The starting design is an antibody Fv that sits across strands and a helical stretch of a toxin from the Terrabacteria group.

Target sequence: MEIFGSARKHGIADLDIAHAVDHAMAAGEQDDGKVVYLGPDRAGNMLEVVSVLRDDGTEIVIHAMWMRRIYETYLPDKGDTDG

Starting design: VH: EVQLVESGGGLVKPGGSLRLSCAASGFDFQYYIMHWVRQTPEKRLEWVATILAFFNQTYFPDSVKGRFTISRDNAKNSLYLQMNSLRAEDTAVYYCARVGLYDGGDQGEEMDVWGQGTTVTVSS VL: DIVMTQTPLSLSVTPGQPASISCKSSQRLLLSNGKILLNWYLQKPGQSPQLLIYYASNRFSGVPDRFSGSGSGTDFTLKISRVEAEDVGVYYCMQSYNLPYTFGGGTKVEIK

Predicted complex (target, then binder):
């Protein structure tokens, strides 16, 4: 997984981006190979991470930010994750 | 060059149906969360519907839930609002709006581009 | 639902003078990450709304620096340091903190 400079624009650390992708609670893909991941950073804060899957299987993270609040209404209640 | 254009407004009787369209151009439509927002004759703005990008999910306020549906056709760069069981209080100018995204500016939950609007009049 | 209350309902301003618009929310709009989900829009006569301010205080691209937003919690202010003729229109605050998203009732700004 490679992380482009554009993904660091909002000050999210590379290890937190990687954690969010690895532990994503949801992921959505578009036809052009872009993927959004909704997952926690290492401290449990929710991130919204966008990547592009290249033909060689390399995943390039192009954007990372604090998850936009509208996605909280999409995701399951976090209180249900104690199992 | 980024543009949203609504169409399909008109005069309709209470209980009737109408389908609005929003044509998008100048940006990569499939990546954007989209809203419909209406402006009443009293100039109040009301959020009406949302459709997510990347996920198959929609949201509505109680005032229109069960009567309106929102859909998109990413291949045609088009957003739709199906309005059923229309009431006089649905009379408004209807705007489609794009939620800002990482490649077009600062991210957030703001509507950074609005269409010109299409007028719906529900009257006997 | 979060109620958004704007005051005043209208302002008549001499060109070059400051203007101030208040927006109050019925609950806090602050996220734990410090972001405030309060936006300001301007609707000029005959036009659709346009974004001015997001996250309470950030000017959208192309918005003149005479516009500033401030506030915290539930009390928000939009200021125009020197009103110009092109600033005429109706100003709306909006919360994007919880569904349903809600707008203030609007503040009409006119040149005196």
């Amino acid at each position: 997984m490679e992380i482009f400079g554009s993904a660091r624009k909002h000050g999210i650390a590379d290890l937190d981006i990687a954690h969010a992708v690895d532990h994503a609670m949801a992921a959505g893909e578009q036809d052009d190979g872009k993927v959004v991941y909704l997952g926690p950073d290492r401290a449990g804060n929710m991130l919204e991470v966008v990547s592009v899957l290249r033909d060689d299987g390399t995943e390039i993270v192009i954007h990372a930010m604090w998850m936009r609040r509208i996605y909280e209404t999409y995701l399951p209640d976090k209180g249900d994750t104690d199992g | 060059e980024v543009q949203l254009v609504e169409s399909g407004g008109g005069l309709v009787k209470p209980g009737g149906s109408l389908r609005l369209s929003c044509a998008a151009s100048g940006f990569d439509f499939q990546y954007y969360i989209m809203h419909w927002v209406r402006q009443t004759p009293e100039k109040r703005l009301e959020w009406v519907a949302t459709i997510l990008a990347f996920f198959n999910q929609t949201y509505f306020p109680d005032s229109v839930k069960g009567r309106f549906t929102i859909s998109r056709d990413n291949a045609k760069n088009s957003l739709y609002l199906q309005m059923n069981s229309l009431r006089a209080e649905d009379t408004a100018v209807y705007y489609c709006a794009r939620v800002g995204l990482y490649d077009g500016g600062d991210q957030g939950e703001e509507m950074d581009v609005w269409g010109q609007g299409t007028t719906v009049t529900v009257s006997s | 639902d979060i109620v958004m209350t704007q005051t005043p309902l209208s302002l008549s301003v001499t060109p070059g003078q400051p203007a101030s618009i208040s927006c109050k929310s019925s609950q806090r709009l602050l996220l734990s990450n410090g972001k405030i989900l309060l936006n300001w829009y301007l609707q000029k006569p005959g036009q659709s709304p346009q974004l001015l301010i997001y996250y309470a205080s950030n000017r959208f691209s192309g918005v003149p620096d005479r516009f500033s937003g401030s506030g915290s919690g539930t009390d928000f202010t939009l200021k125009i340091s020197r009103v110009e003729a092109e600033d005429v229109g109706v100003y709306y605050c909006m919360q994007s903190y919880n569904l349903p998203y809600t707008f203030g009732g609007g503040t009409k700004v006119e040149i005196k």

Numbering is sequential along each chain. Heavy-chain Phe54 and Phe55 in CDR-H2 lie on the strands around target Val36, while heavy-chain Leu52 meets target Ile70, Tyr71 and Tyr74. CDR-H3 reaches target His10, His63 and Arg68, and the light chain gathers around target Arg69. Every structure and effect described here is computed, not measured.

## Step 1: heavy-chain Y102S and light-chain L99V

Together, Y102S and L99V reduce predicted target engagement relative to the starting design. Heavy-chain Tyr102 rests on target Val50 and His63, whereas serine makes only a backbone hydrogen bond to target Lys9. The shorter light-chain Val99 loses target Thr73. Either loss of packing could be responsible.

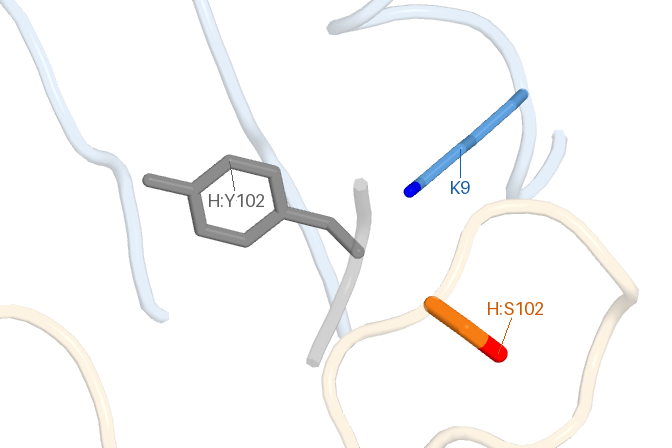
Heavy-chain Y102S near target Lys9, with the old binder overlaid on the new pose, the old side chain gray, the new one orange and the target blue. Here and below, any dashes link polar atoms that lie close in one sampled model; a bond that most other predictions lack is treated as absent in the text.

## Step 2: heavy-chain L52P

With L52P, the modelled bond with the target is stronger, and this variant becomes the working design. Proline keeps target Ile70 and Tyr71 but releases Tyr74. The pose shifts: heavy-chain Tyr31 gains target His63 and Arg68, and heavy-chain Asp28 no longer sits near the like-charged target Asp32. The benefit may come from this reseating.

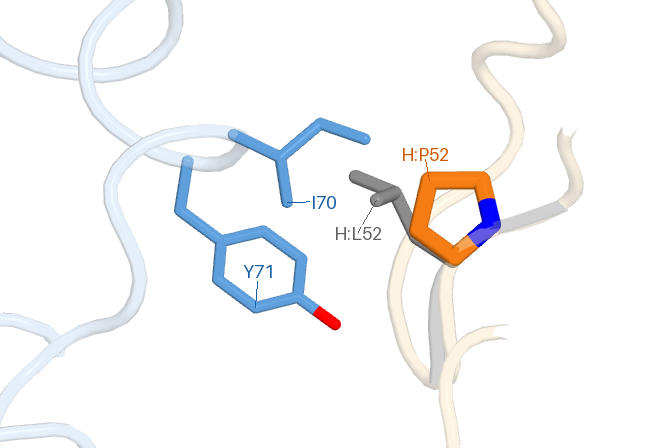
Heavy-chain L52P with target Ile70 and Tyr71, the old binder overlaid on the new pose.

## Step 3: heavy-chain F54N

The F54N variant is predicted to be a far worse binder than the working design. Phenylalanine lies against target Val36, Val50 and Tyr71, a patch that a small polar amide probably covers poorly. No reliable pose emerges, so the new contacts are unknown.

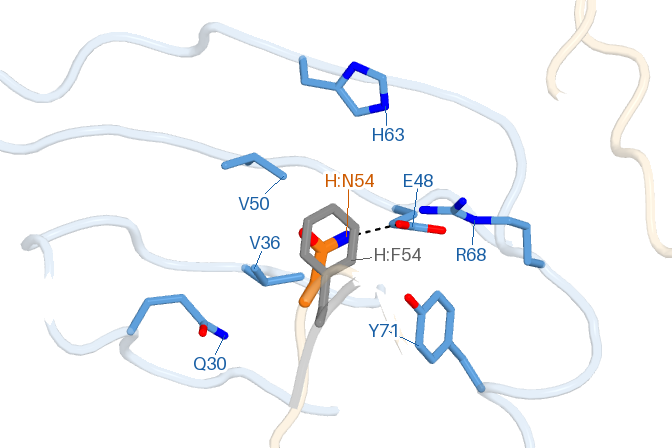
Heavy-chain F54N with target Val36, Val50 and Tyr71.

## Step 4: heavy-chain P52E

P52E brings a large loss in predicted complex formation. Glutamate keeps target Tyr71 and hydrogen-bonds to Tyr74, but gives up proline's contact with Ile70. Heavy-chain Phe55 and Gln57 each lose a backbone hydrogen bond, suggesting that the flexible, charged residue unsettles the loop.

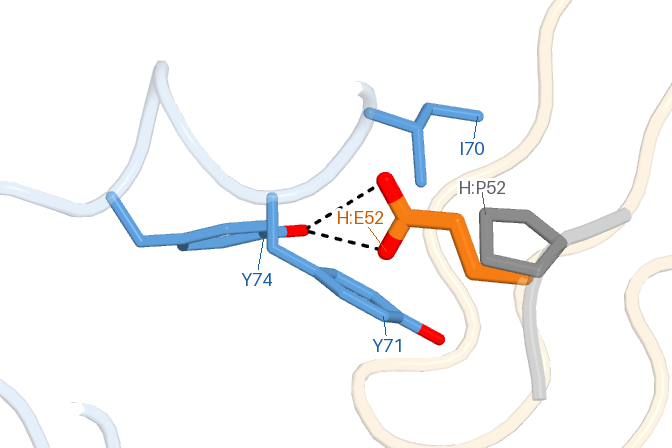
Heavy-chain P52E with target Ile70, Tyr71 and Tyr74.

## Step 5: heavy-chain F54I

Here F54I sharply lowers expected binding. The variant cannot be placed with confidence. Isoleucine is hydrophobic but branched, so the patch at target Val36, Val50 and Tyr71 seems to need the reach and flat face of a ring.

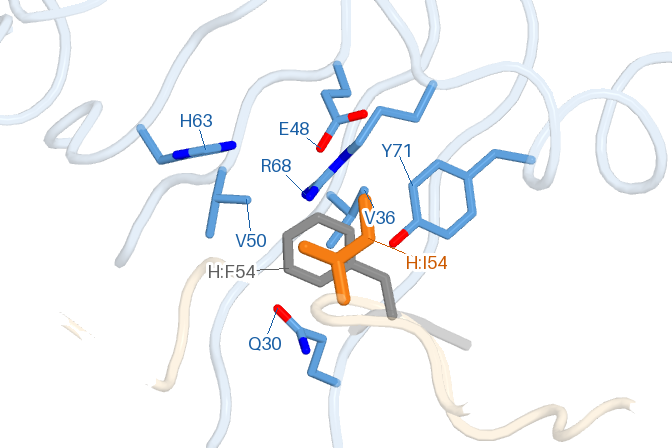
Heavy-chain F54I with target Val36, Val50 and Tyr71.

## Step 6: heavy-chain D106G

With D106G, predicted binding holds about steady, and the substitution is not kept. Aspartate has no lasting target contact, and glycine only grazes target Met65, Met67, Arg68 and Arg69, so little is lost or added.

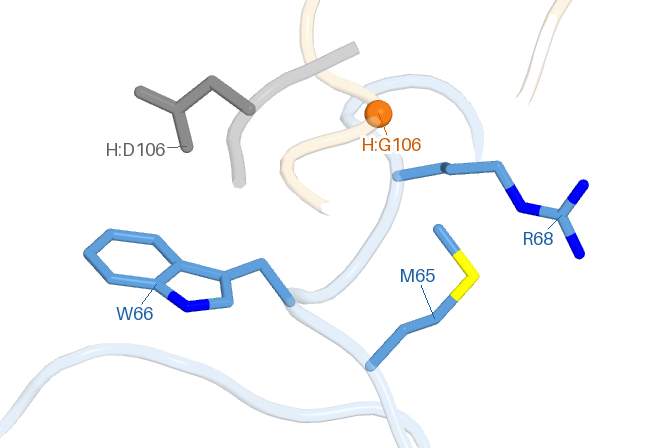
Heavy-chain D106G with target Met65, Trp66 and Arg68.

## Step 7: light-chain L37W

L37W reduces computed engagement relative to the working design. Both leucine and tryptophan lean on target Arg69, and heavy-chain Tyr59 even gains a hydrogen bond to target Thr73. The contacts do not explain the decline.

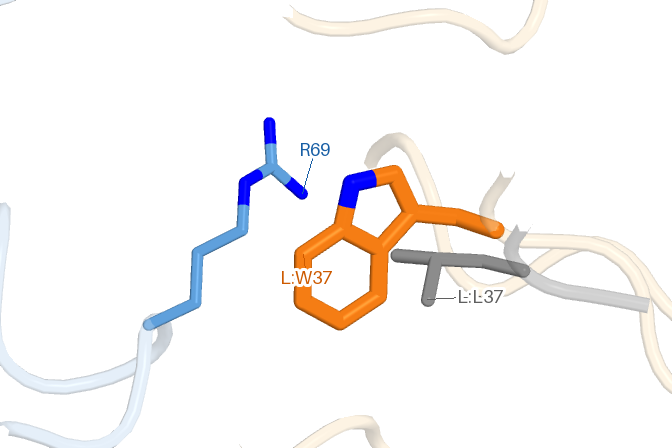
Light-chain L37W beside target Arg69.

## Step 8: heavy-chain D106F

In the D106F variant, the predicted bond with the target is stronger, and the substitution is carried forward. Where aspartate has no stable contact, phenylalanine brushes target Arg68, and heavy-chain Ile33 gains packing against target Ile70. Removing the charge seems insufficient as an explanation, since glycine does that too; the ring may act indirectly.

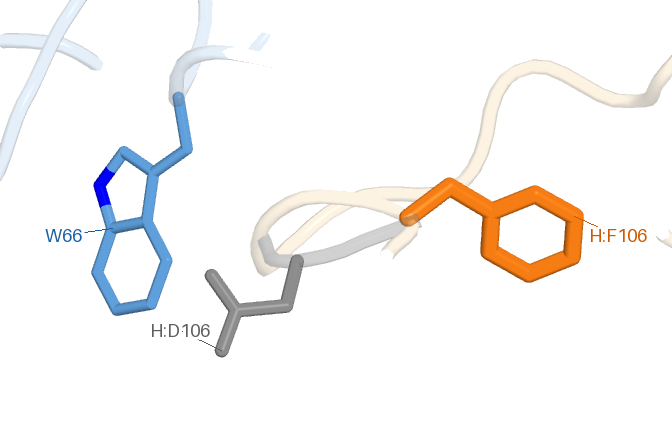
Heavy-chain D106F near target Trp66.

## Step 9: heavy-chain Y102N

In prediction, Y102N looks like neither a better nor a worse binder, so tyrosine stays. In the current pose, neither tyrosine nor asparagine holds a contact with the target.

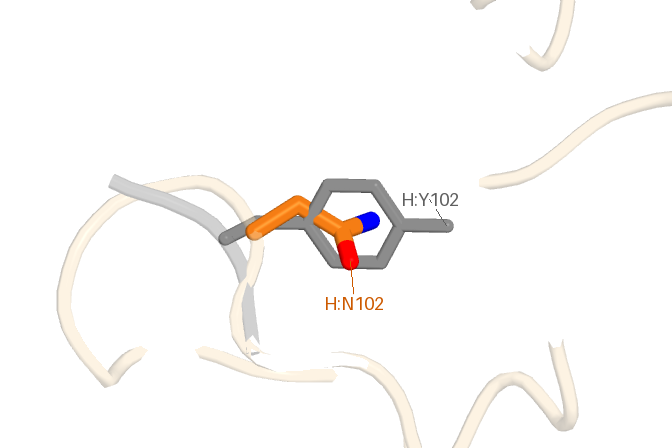
Heavy-chain Y102N, with no target residue close enough to draw.

## Step 10: light-chain L31R

The consequence of L31R for modelled complex formation is a loss. Like leucine, arginine lies against target Arg69, and it adds a salt bridge to target Glu72. It also brings two positive charges together, which may outweigh the bridge.

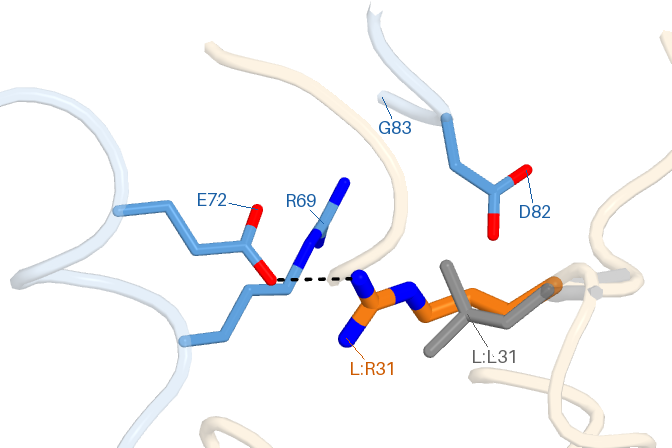
Light-chain L31R with target Arg69 and Glu72.

## Step 11: heavy-chain E109F

Here E109F greatly lowers predicted binding. Glutamate only skims target Ile70, while phenylalanine packs against it, so direct contacts do not account for the drop. Possibly the negative charge matters near target Arg68 and Arg69.

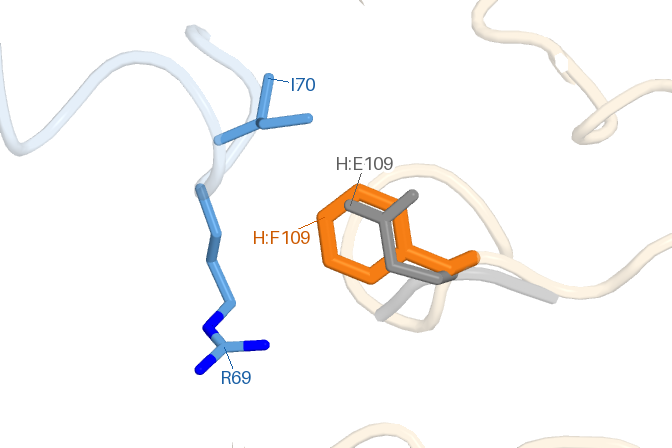
Heavy-chain E109F with target Arg69 and Ile70.

## Step 12: heavy-chain F54Y and G108L

With F54Y and G108L, computed binding improves, and both enter the working design. Tyrosine preserves the ring's contacts with target Val36, Val50 and Tyr71 and adds hydrogen bonds to target Glu48 and Arg68, as suits a hydroxyl at the polar edge of a hydrophobic patch.

Neither residue at heavy-chain position 108 has a steady target contact, but heavy-chain Tyr102 in the same loop now meets target His10 and Met65. The two substitutions' shares cannot be separated.

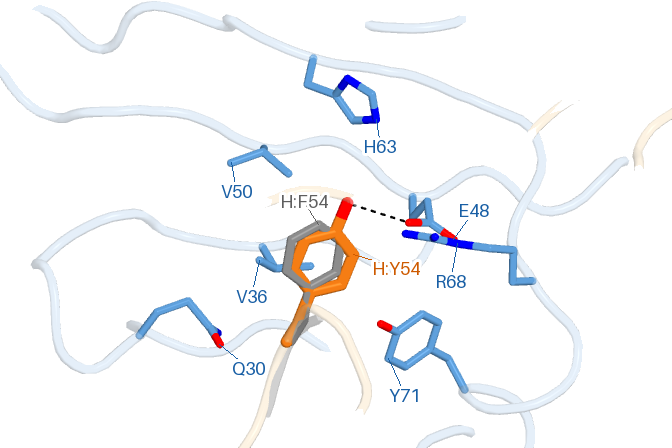
Heavy-chain F54Y with target Val36, Glu48, Val50, Arg68 and Tyr71.

## Step 13: heavy-chain Y31F

Y31F leaves predicted engagement comparable and is not adopted. Phenylalanine retains target Val50, His63 and the backbone hydrogen bond to Arg68, and adds Ile62. The hydroxyl appears dispensable here.

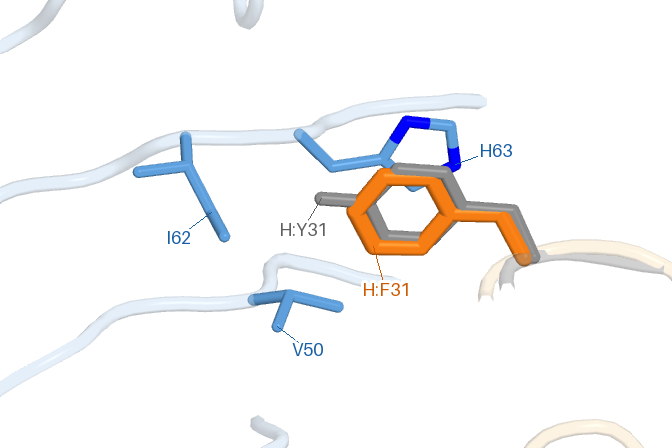
Heavy-chain Y31F with target Val50, Ile62 and His63.

## Step 14: heavy-chain F55M and Y59Q

With F55M and Y59Q, the modelled bond is weaker than in the working design. Methionine keeps target Val36, Tyr71 and Tyr74 but loses Gln30 and Leu38. Glutamine scarcely reaches target Ile70, where tyrosine packs, and heavy-chain Pro52 loses that contact too. Thinner packing at either site could explain the result.

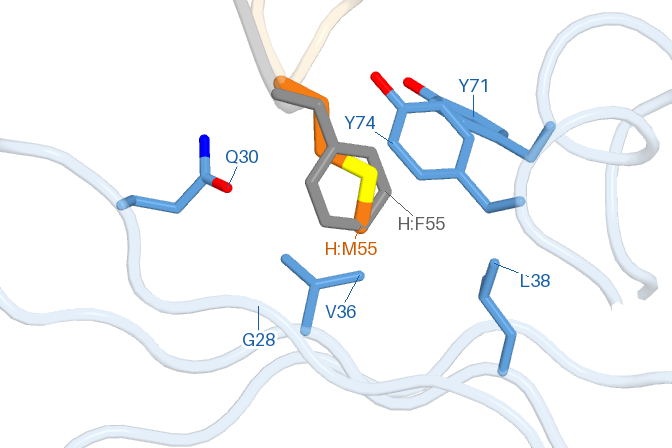
Heavy-chain F55M with target Gln30, Val36, Leu38, Tyr71 and Tyr74.

## Step 15: heavy-chain Y102E

The Y102E variant is expected to bind about as well as the working design, which stays unchanged. Tyrosine covers target His10 and Met65 and hydrogen-bonds to the Trp66 backbone. Glutamate instead hydrogen-bonds to target His10 and rests on Trp66, apparently an even trade.

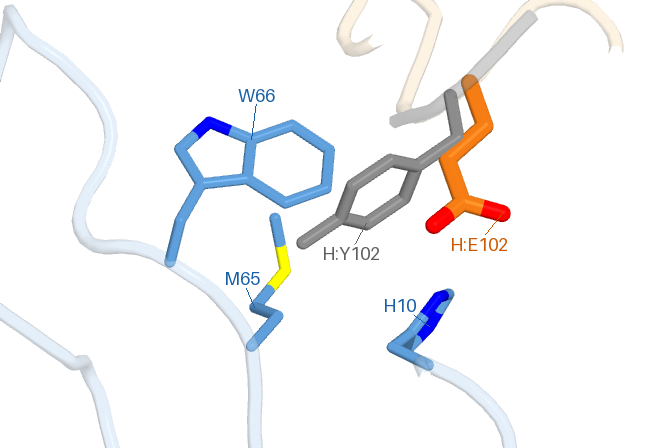
Heavy-chain Y102E with target His10, Met65 and Trp66.

## Step 16: heavy-chain A53P

A53P makes no clear difference to predicted complex formation, and alanine stays. Proline, which lacks a backbone NH, loses alanine's hydrogen bond to target Tyr71, and heavy-chain Tyr54 loses target Glu48. New hydrogen bonds from heavy-chain Asn56 and Gln57 to target Asp31 and Tyr74 may compensate.

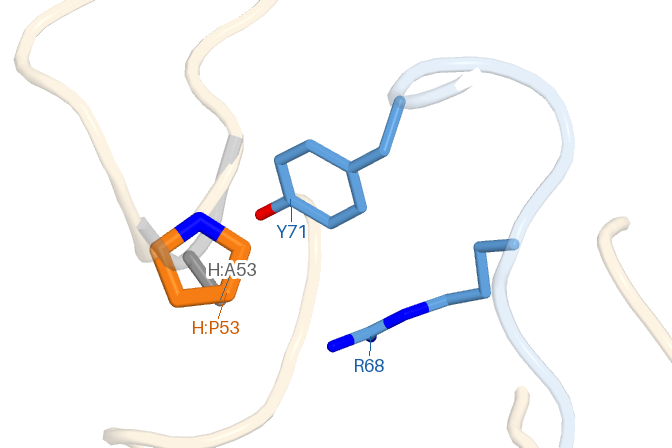
Heavy-chain A53P with target Arg68 and Tyr71.

## Step 17: heavy-chain F55Y and Y59F

Here F55Y and Y59F steeply lower computed binding. Heavy-chain Tyr55 keeps most of phenylalanine's packing and adds hydrogen bonds to the backbone of target Gly28 and Val36. Heavy-chain Phe59 still sits on target Ile70. These contacts leave the loss unexplained, and neither substitution is tested alone.

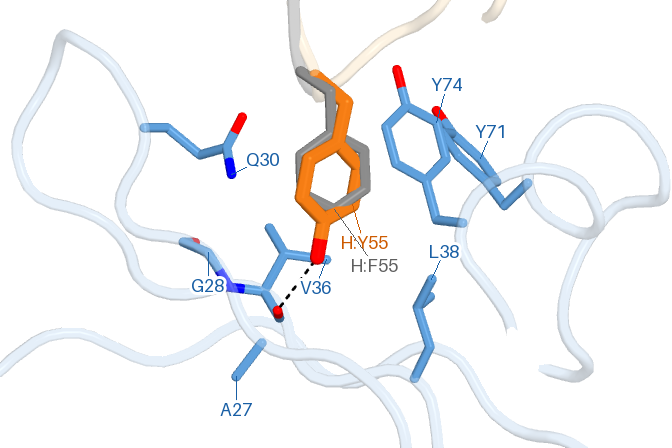
Heavy-chain F55Y with target Gly28, Val36, Leu38, Tyr71 and Tyr74.

## Step 18: heavy-chain Y54Q

With Y54Q, predicted binding deteriorates severely. Glutamine holds target Val36 and Tyr71 but loses Glu48, Val50 and Arg68. The pose shifts, and heavy-chain Ile33 and Pro52 come off target Ile70, suggesting that the ring anchors its neighbours as well.

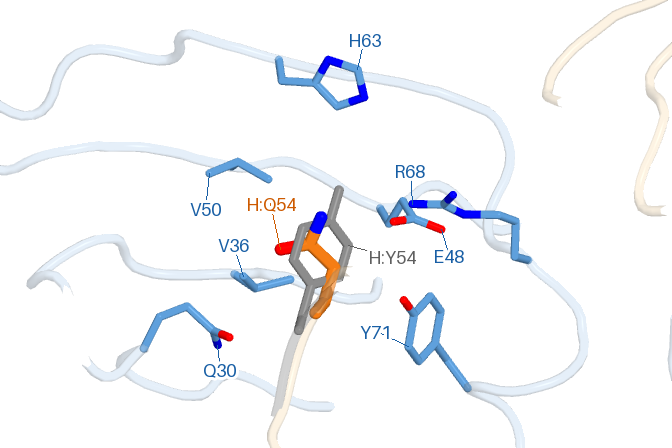
Heavy-chain Y54Q with target Val36, Glu48, Val50, Arg68 and Tyr71, the old binder overlaid on the new pose.

## The final design and what the target favors

The best design is that of step 12, carrying heavy-chain L52P, F54Y, D106F and G108L. It is predicted to bind far better than the start, with a confidently modelled interface.

Final design: VH: EVQLVESGGGLVKPGGSLRLSCAASGFDFQYYIMHWVRQTPEKRLEWVATIPAYFNQTYFPDSVKGRFTISRDNAKNSLYLQMNSLRAEDTAVYYCARVGLYDGGFQLEEMDVWGQGTTVTVSS VL: DIVMTQTPLSLSVTPGQPASISCKSSQRLLLSNGKILLNWYLQKPGQSPQLLIYYASNRFSGVPDRFSGSGSGTDFTLKISRVEAEDVGVYYCMQSYNLPYTFGGGTKVEIK

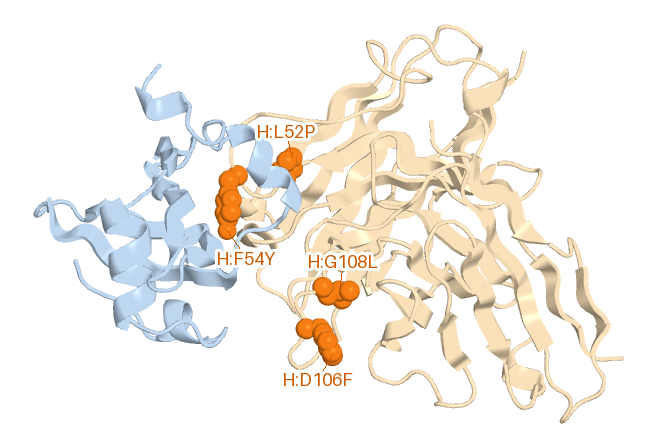
The final complex, with the target pale blue, the binder pale orange and side chains that differ from the start as orange spheres.

The predictions favor an interface built on CDR-H2. Heavy-chain position 54 needs an aromatic ring over target Val36, Val50 and Tyr71, with tyrosine also reaching Glu48 and Arg68. Proline is preferred to leucine or glutamate at heavy-chain position 52, against target Ile70 and Tyr71. Heavy-chain Phe55 and Tyr59 fare best left as a pair.

Around this core, they favor heavy-chain Phe106 and Glu109, with light-chain Leu31 and Leu37 against target Arg69. Heavy-chain position 31 accepts tyrosine or phenylalanine, 53 accepts proline, and 102 tolerates asparagine or glutamate in the poses tested.

The changes they disfavor are a non-aromatic residue at heavy-chain position 54, glutamate at 52, phenylalanine at 109, and extra bulk or positive charge on the light chain beside target Arg69. An added hydrogen bond or salt bridge does not by itself mean better predicted binding.